# Designing a nanobody against Cse60

The target is sporulation protein Cse60 from Paenibacillus, possibly a single domain of it.

Target sequence: MEVSRLKTKVRLLAHYQEGLLENEINEFLGGLELNGGEIIDIKYSSAVCLDKNSKSNDGTLELYSALVIYQIQKK

Starting nanobody, numbered sequentially rather than by an antibody scheme: QVQLAESGGGLVQPGGSLRLSCSASGGTDSLLQMGWYRQAPGKQRELVASIFLVGNGFTNYADSVKGRFTISRDNVEKRVYLEMNNLKPEDTAVYYCNAADKYDQYWGQGTQVTVSS

Here is the predicted structure of the unmutated complex.
Amino acid sequence: MEVSRLKTKVRLLAHYQEGLLENEINEFLGGLELNGGEIIDIKYSSAVCLDKNSKSNDGTLELYSALVIYQIQKK
Amino acid sequence: QVQLAESGGGLVQPGGSLRLSCSASGGTDSLLQMGWYRQAPGKQRELVASIFLVGNGFTNYADSVKGRFTISRDNVEKRVYLEMNNLKPEDTAVYYCNAADKYDQYWGQGTQVTVSS
């Protein structure tokens, strides 16, 4: 109904700890609600690589990322 | 053990600017990202900005500061900076330097930023 008055945007978020990503997603969603925006989708992804300088037990790093797709009303 | 030292806080009028600095020392080769959090009275600590120390230096910003604050890094000195412009009373908080490796986070003692007319 109001489709022509909506603008679709994306926000890319990434952290090396999953909890940090979760917290930032929640902070973004809270701010979006306050500004009258609406979520369309969240695309989650993680990637693993070897890291010789890591203190990890298995010598790996994992990058956690999210692409948040949302709409705001045009003014 | 990673230790973080902040500097640069203070009292500033609305519309003013401050630059925060944080130095990391002690076992810093495993650090993957650094950043700034802030906590205002009665509120939970929130991320202000972060920057990766590996890769292309990806940055995250809270929406409330985007366009006004800029995070940058000095990988040689293991420092990060937060340039804060067009400061507002809502930016008043204790600002904490944060660093993270794969499993752990490290925190500075915090520096007070007060934006008041």
């Amino acid at each position: 109904m109001e489709v022509s008055r909506l603008k679709t945007k994306v926000r890319l978020l990434a952290h090396y700890q999953e909890g940090l990503l979760e917290n930032e997603i929640n902070e973004f969603l809270g701010g979006l609600e306050l500004n009258g925006g609406e979520i369309i989708d969240i695309k989650y992804s993680s990637a693993v690589c070897l890291d010789k300088n890591s203190k990890s037990n298995d010598g790996t790093l994992e990058l956690y990322s999210a692409l948040v797709i949302y709409q705001i009303q045009k003014k | 053990q990673v230790q973080l030292a902040e500097s640069g806080g203070g009292l500033v009028q609305p519309g003013g600017s401050l630059r925060l600095s944080c130095s990391a020392s002690g076992g810093t080769d495993s650090l993957l990202q650094m950043g700034w959090y802030r906590q205002a009275p009665g509120k939970q600590r929130e991320l202000v900005a972060s920057i990766f120390l590996v890769g292309n230096g990806f940055t995250n910003y809270a929406d409330s500061v985007k366009g006004r604050f800029t995070i940058s890094r000095d990988n040689v000195e293991k420092r990060v900076y937060l340039e804060m412009n067009n400061l507002k009373p809502e930016d008043t908080a204790v600002y904490y330097c944060n660093a993270a490796d794969k499993y752990d986070q490290y925190w500075g003692q915090g520096t007070q930023v007060t934006v008041s007319s």

All structures and binding outcomes here are computed, not measured.

## The loops around target Tyr16 and Gln17

Problem: In the binder's CDR3, Ala100 grazes target Gln17 and Leu20, and the Asp104 backbone hydrogen-bonds to that glutamine. Are A100I and D104N bad news for binding?

Solution: No, predicted binding rises, and this mutant becomes the incumbent. Ile100 packs against target Tyr16, Gln17 and Leu20, while Asn104 keeps the backbone bond. The larger hydrophobic side chain probably fills spare room, though either replacement may contribute.

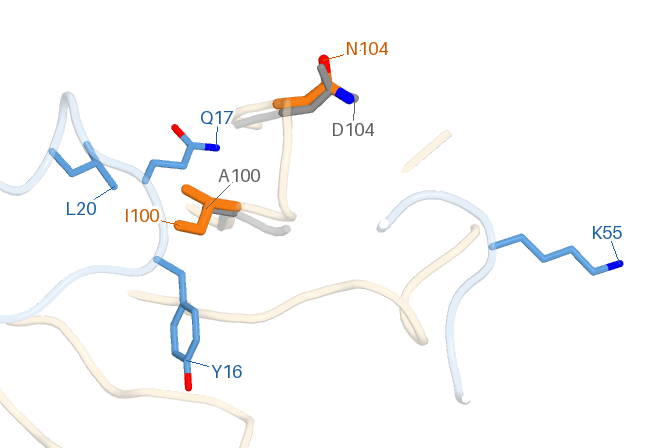
A100I and D104N near target Tyr16, Gln17 and Leu20, with old side chains gray, new ones orange and target residues blue. Each close-up shows one of several predicted models, with close polar atoms joined by dashes; only those that persist from model to model count as bonds in the text.

Problem: Binder Ser30 in CDR1 hydrogen-bonds to target Ser56, and Phe52 in CDR2 rests against target Ala14, His15, Tyr16 and Leu63. True or false: S30T with F52W changes binding very little.

Solution: False; predicted binding deteriorates sharply, and no reliable pose emerges. Tryptophan may be too large for the phenylalanine's site, but Thr30 could share the blame.

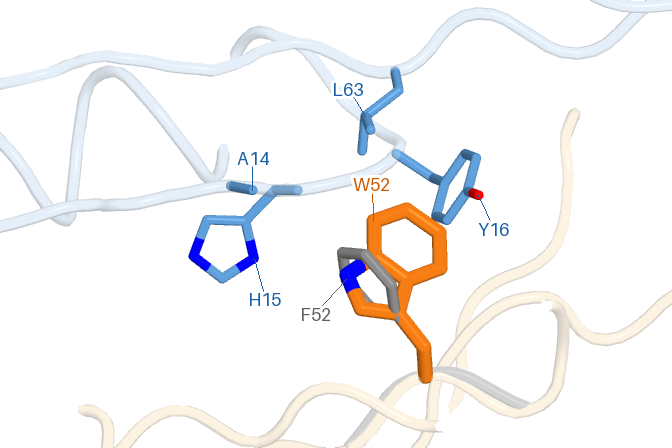
F52W overlaid on the earlier pose, beside target Ala14, His15, Tyr16 and Leu63.

Problem: In CDR3, binder Asp101 bonds to target Gln17 through its backbone. Is the D101H mutant a weaker or stronger partner?

Solution: Far weaker, the prediction suggests, with no dependable placement on the target. Histidine has the same backbone atoms, so its ring may instead crowd the site or reshape the loop.

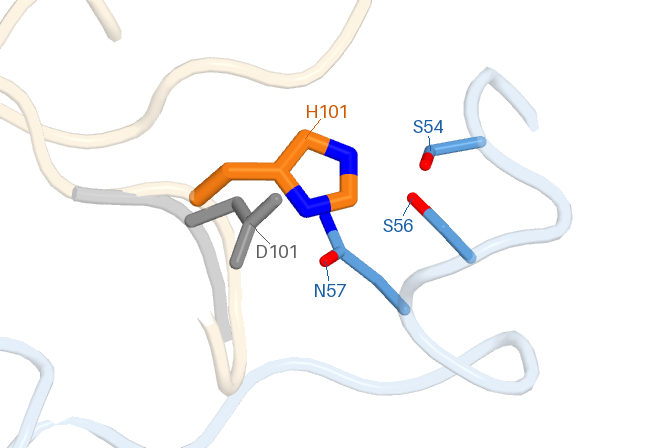
D101H overlaid on the earlier pose, near target Ser54, Ser56 and Asn57.

Problem: Binder Leu32 in CDR1 lies against target Tyr16 and Leu61, while Tyr103 in CDR3 skims target Gln17, Ser56 and Asp58. Do L32Y and Y103S make the binder less sticky?

Solution: Yes, it is predicted to be much less sticky, and its pose is uncertain. Tyrosine may overfill the leucine's site, or serine may leave CDR3 poorly supported.

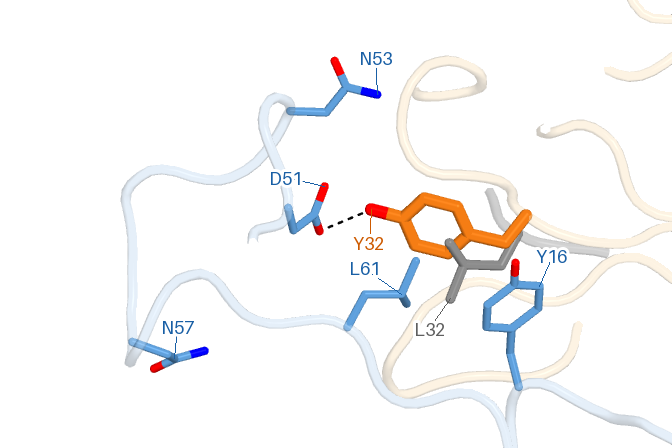
L32Y among target Tyr16, Asp51, Asn53, Asn57 and Leu61.

Problem: Binder Gln33 in CDR1 packs against target His15 and Tyr16, hydrogen-bonding to the histidine and to the tyrosine's backbone. Is Q33E an improvement over the incumbent?

Solution: Yes, a predicted improvement, and it is carried forward. Glu33 keeps the same contacts, and binder Glu46 no longer sits close to the like-charged target Glu27. Glutamate preserves glutamine's reach, and its carboxylate may accept hydrogen bonds more strongly.

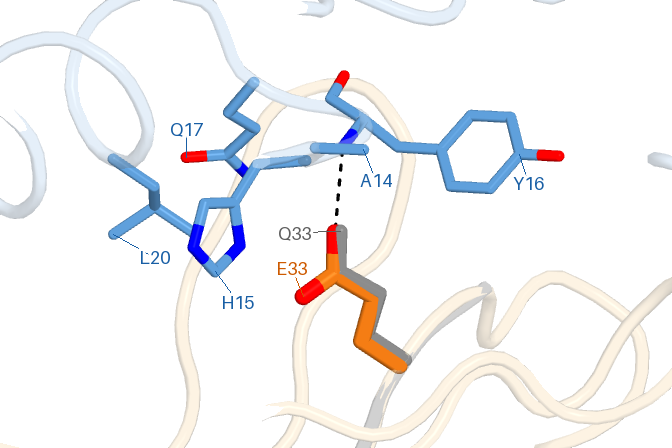
Q33E beside target His15, Tyr16 and Gln17.

Problem: Binder Glu33 holds target His15 and Tyr16, and Phe58 in CDR2 covers target Leu12 and Ala14. Suppose E33W and F58I were introduced. What would happen to binding?

Solution: It is predicted to weaken greatly, leaving no trustworthy pose. Tryptophan cannot mimic a carboxylate, and isoleucine lacks a flat ring to lay on the target strand. Either change could be responsible.

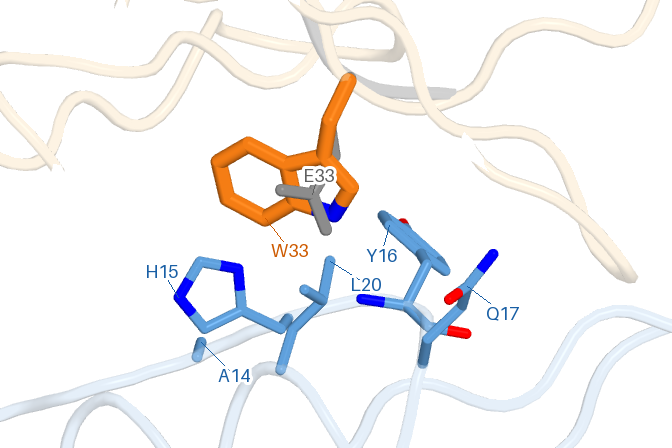
E33W overlaid on the earlier pose, beside target His15, Tyr16 and Gln17.

Problem: The backbone of binder Asp101 bonds to target Gln17, and binder Tyr103 now leans on target Ser56 and Asn57. Are D101Y and Y103N bad news?

Solution: Yes, predicted binding suffers badly, and the complex cannot be placed with confidence. As with histidine, a ring at position 101 may fit poorly, although losing Tyr103 could also matter.

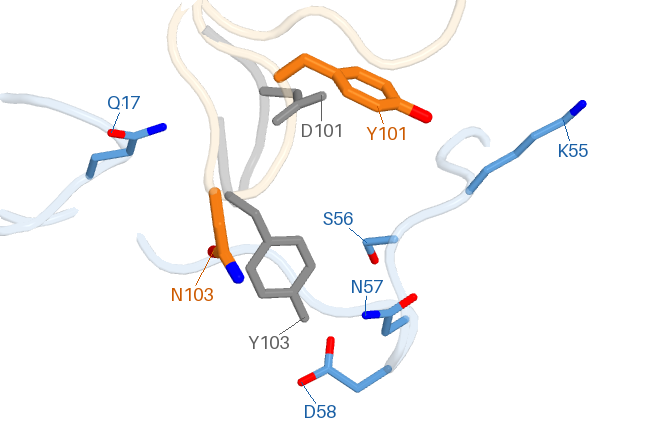
D101Y and Y103N overlaid on the earlier pose, near target Gln17, Ser56 and Asn57.

Problem: Binder Phe52 sits against target Ala14, His15, Tyr16 and Leu63, and the binder's Asn104 backbone bonds to target Gln17. True or false: F52Y with N104Q makes little difference.

Solution: False; computed binding falls steeply, with no credible pose. Both mutants that enlarge Phe52 fare badly, hinting at a tight site, but each carries another replacement.

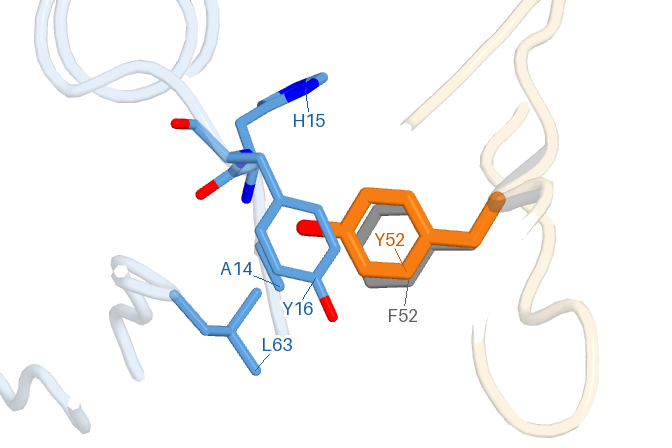
F52Y overlaid on the earlier pose, beside target Ala14, His15, Tyr16 and Leu63.

Problem: Binder Ile100 nestles against target Tyr16, Gln17 and Leu20. Is the I100Q mutant a weaker or stronger partner?

Solution: Weaker, by prediction. Gln100 packs only against target Leu20, and binder Glu33 loses its packing and its bond to the target's Tyr16 backbone. A compact hydrophobic side chain seems to help seat this whole region.

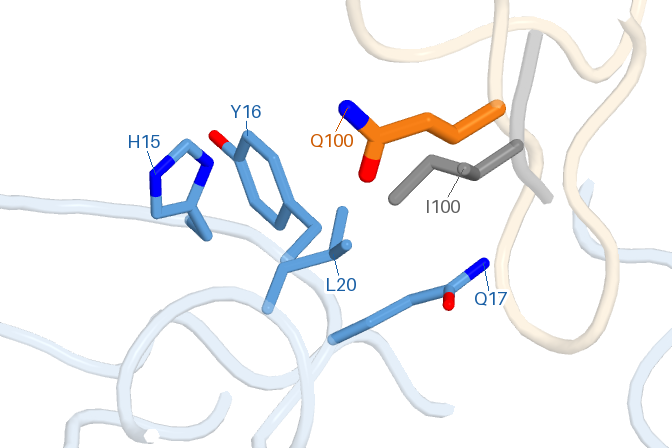
I100Q near target His15, Tyr16, Gln17 and Leu20.

Problem: Binder Glu33 bonds to target His15 and Tyr16, Ile100 packs beside target Leu20, and Gln105 in CDR3 brushes target Gln17 and Leu20. Do E33L, I100R and Q105D make the binder less sticky?

Solution: Yes, far less sticky in the model, which finds no convincing pose. Leucine cannot supply Glu33's hydrogen bonds, and arginine brings charge to a hydrophobic contact. Both are plausible causes, and Asp105 cannot be ruled out.

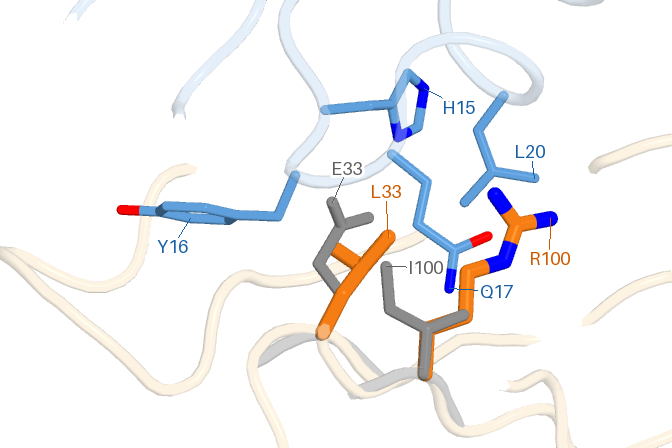
E33L and I100R overlaid on the earlier pose, near target His15, Tyr16, Gln17 and Leu20.

## The target loop from Asp51 to Asp58

Problem: In CDR1, binder Asp29 and Ser30 only lightly touch target Asn53 and Lys55, respectively. Is D29N with S30F an improvement?

Solution: No, it is a large predicted step backward, without a settled pose. The faint original contacts do not explain this, though phenylalanine may be too bulky beside this polar loop.

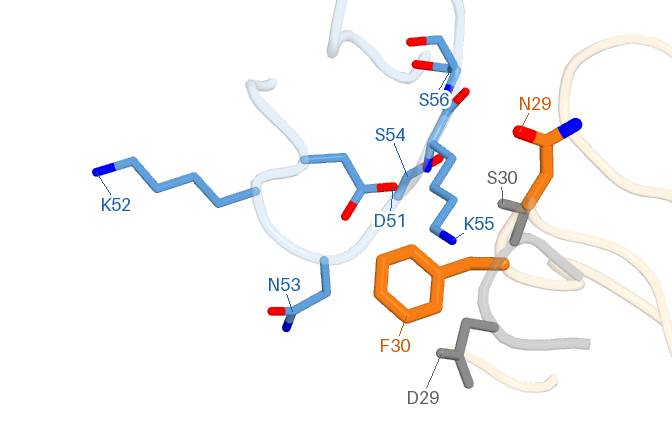
D29N and S30F overlaid on the earlier pose, near target Asn53, Ser54 and Lys55.

Problem: Binder Val54 in CDR2 packs against target Tyr16, while Gln105 makes glancing contact with target Gln17 and Leu20. What would happen with V54R and Q105N?

Solution: Binding is expected to improve, and this mutant becomes the incumbent. Arg54 forms a salt bridge with target Asp51, and Asn105 hydrogen-bonds to target Gln17. Binder Ser30 and Lys102 gain bonds to target Asn57. These additions apparently outweigh the losses, which include Lys102's salt bridge to target Asp58 and Ile100's packing on target Tyr16.

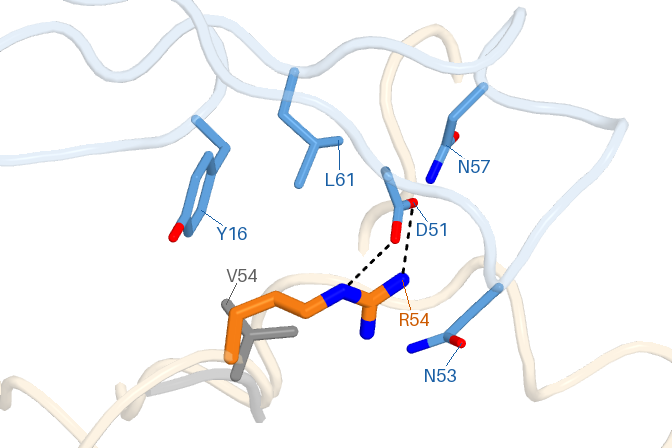
V54R near target Tyr16, Asp51 and Asn57.

Problem: Binder Leu32 still rests on target Tyr16 and Leu61. Is L32N bad news?

Solution: Yes, predicted binding suffers. Asn32 keeps target Tyr16 and adds a hydrogen bond to target Asn57, but loses target Leu61. Binder Lys102 also loses its bonds to the backbone of target Asn57 and Thr60. The new bond seems poor compensation for leucine's hydrophobic fit.

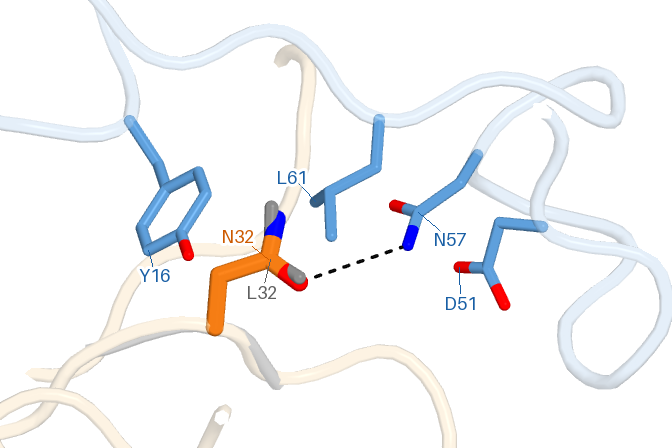
L32N among target Tyr16, Asp51, Asn57 and Leu61.

Problem: Binder Glu33 bonds to target His15 and Tyr16, and binder Arg54 pairs with target Asp51. True or false: E33N with R54T leaves binding almost unchanged.

Solution: False; modelled binding deteriorates severely, and the pose becomes unreliable. Threonine cannot form the salt bridge, and asparagine may be too short for its partners. Earlier incumbents dock without Arg54, which casts more suspicion on Asn33.

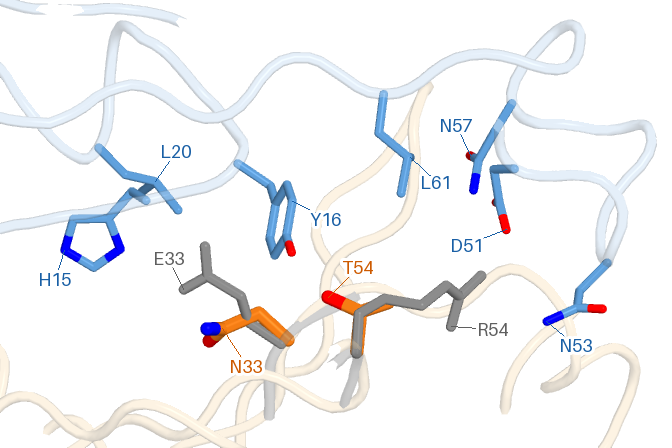
E33N and R54T overlaid on the earlier pose, near target His15, Tyr16 and Asp51.

Problem: Binder Lys102 in CDR3 hydrogen-bonds to target Asn57 and Thr60, and binder Asn105 to target Gln17. Is the mutant with K102G and N105S a weaker or stronger partner?

Solution: Much weaker, it is predicted. Gly102 and Ser105 hardly reach the target. Binder Ser30, Asp101 and Tyr103 now pack on target Lys55, while binder Ile100 loses target Leu20 and Asp101 loses its backbone bond. CDR3 probably slips without these polar anchors.

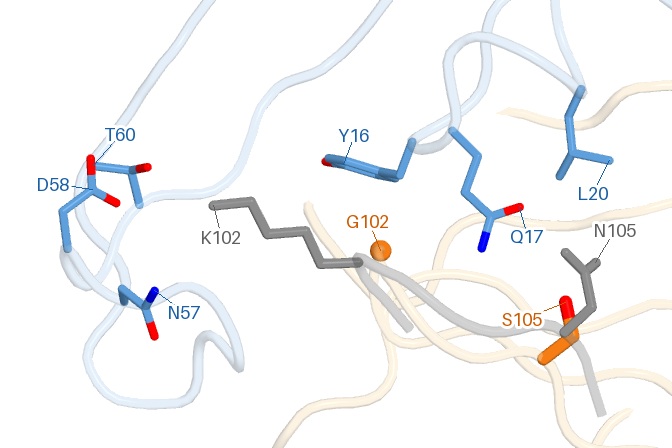
K102G and N105S near target Gln17, Asn57, Asp58 and Thr60.

## The target strand, helix and loop edge

Problem: Binder Ser50 in CDR2 scarcely meets target His15, Ile100 packs on target Gln17 and Leu20, and the Asp101 backbone bonds to that glutamine. Do S50Y, I100V and D101T make the binder less sticky?

Solution: No, it is predicted to be stickier, and all three replacements are kept. Tyr50 packs against and hydrogen-bonds to target His15 and Glu24, and also bonds to the target's Ala14 backbone. Binder Asn60 switches from that backbone to target Arg11 and Leu12. Val100 and Thr101 preserve the existing contacts. Tyrosine bridging strand and helix is the likeliest benefit, though it is not tested alone.

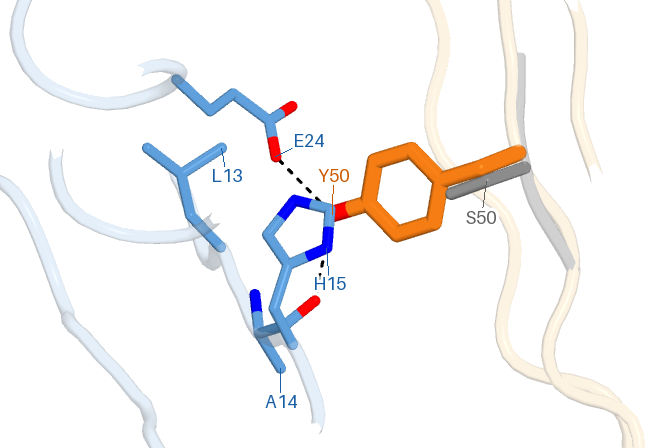
S50Y near target Ala14, His15 and Glu24.

Problem: Binder Tyr50 links target Ala14, His15 and Glu24, while binder Arg54 pairs with target Asp51. Is Y50S with R54V an improvement?

Solution: No, it is a predicted step backward. Ser50 only grazes target His15, and Val54 returns to target Tyr16. Binder Asn60 switches back, and binder Glu46 again approaches target Glu27. Tyr50 and Arg54 evidently help as a pair, but their shares are unknown.

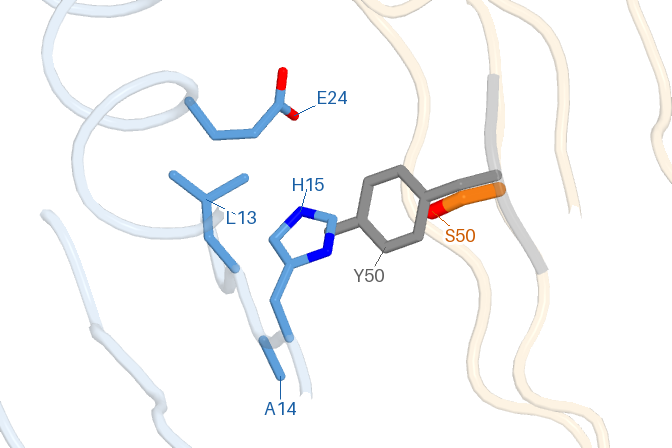
Y50S near target Ala14, His15 and Glu24.

Problem: Binder Ser30 bonds to target Asn57 through its backbone. What would S30G do to binding?

Solution: Little change is predicted, and the incumbent stays. Gly30 keeps the bond, and binder Asp29 gains one to target Ser56. The serine side chain appears dispensable.

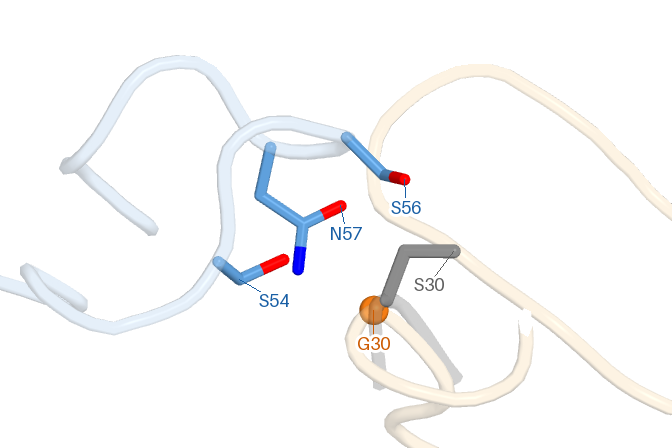
S30G near target Ser54, Ser56 and Asn57.

## The whole interface

The best design carries Q33E, S50Y, V54R, A100V, D101T, D104N and Q105N. It is predicted to bind far better than the starting nanobody, and its interface is modelled with confidence.

Final sequence: QVQLAESGGGLVQPGGSLRLSCSASGGTDSLLEMGWYRQAPGKQRELVAYIFLRGNGFTNYADSVKGRFTISRDNVEKRVYLEMNNLKPEDTAVYYCNAVTKYNNYWGQGTQVTVSS

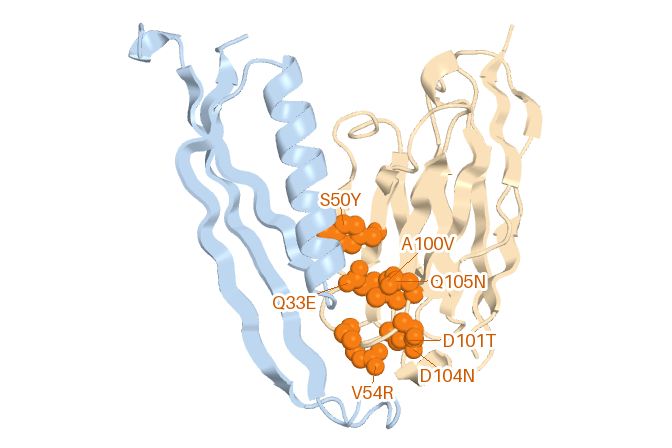
The final complex, with the target pale blue, the binder pale orange and the changed side chains as orange spheres.

The predictions favor close hydrophobic packing around target Ala14 to Leu20, with binder Leu32, Phe52 and Phe58, and valine or isoleucine at 100. Among these, they favor polar groups of the right reach: binder Glu33 for target His15 and Tyr16, and Tyr50 between the target's strand and Glu24. Target Gln17 is held by binder Asn105 and the backbone at 101 and 104.

At the edges, the favored designs pair binder Arg54 with target Asp51, binder Lys102 with target Asn57 and Thr60, and the unchanged framework Asp63 with target Arg11.

The clearest things to avoid are polar substitutes for the binder's hydrophobic residues at 32 and 100, and a ring at 101. On weaker evidence from combined replacements, the predictions also disfavor enlarging Phe52, adding bulk at 30 or 32, removing Lys102 or Tyr103, and straying from glutamate or glutamine at 33.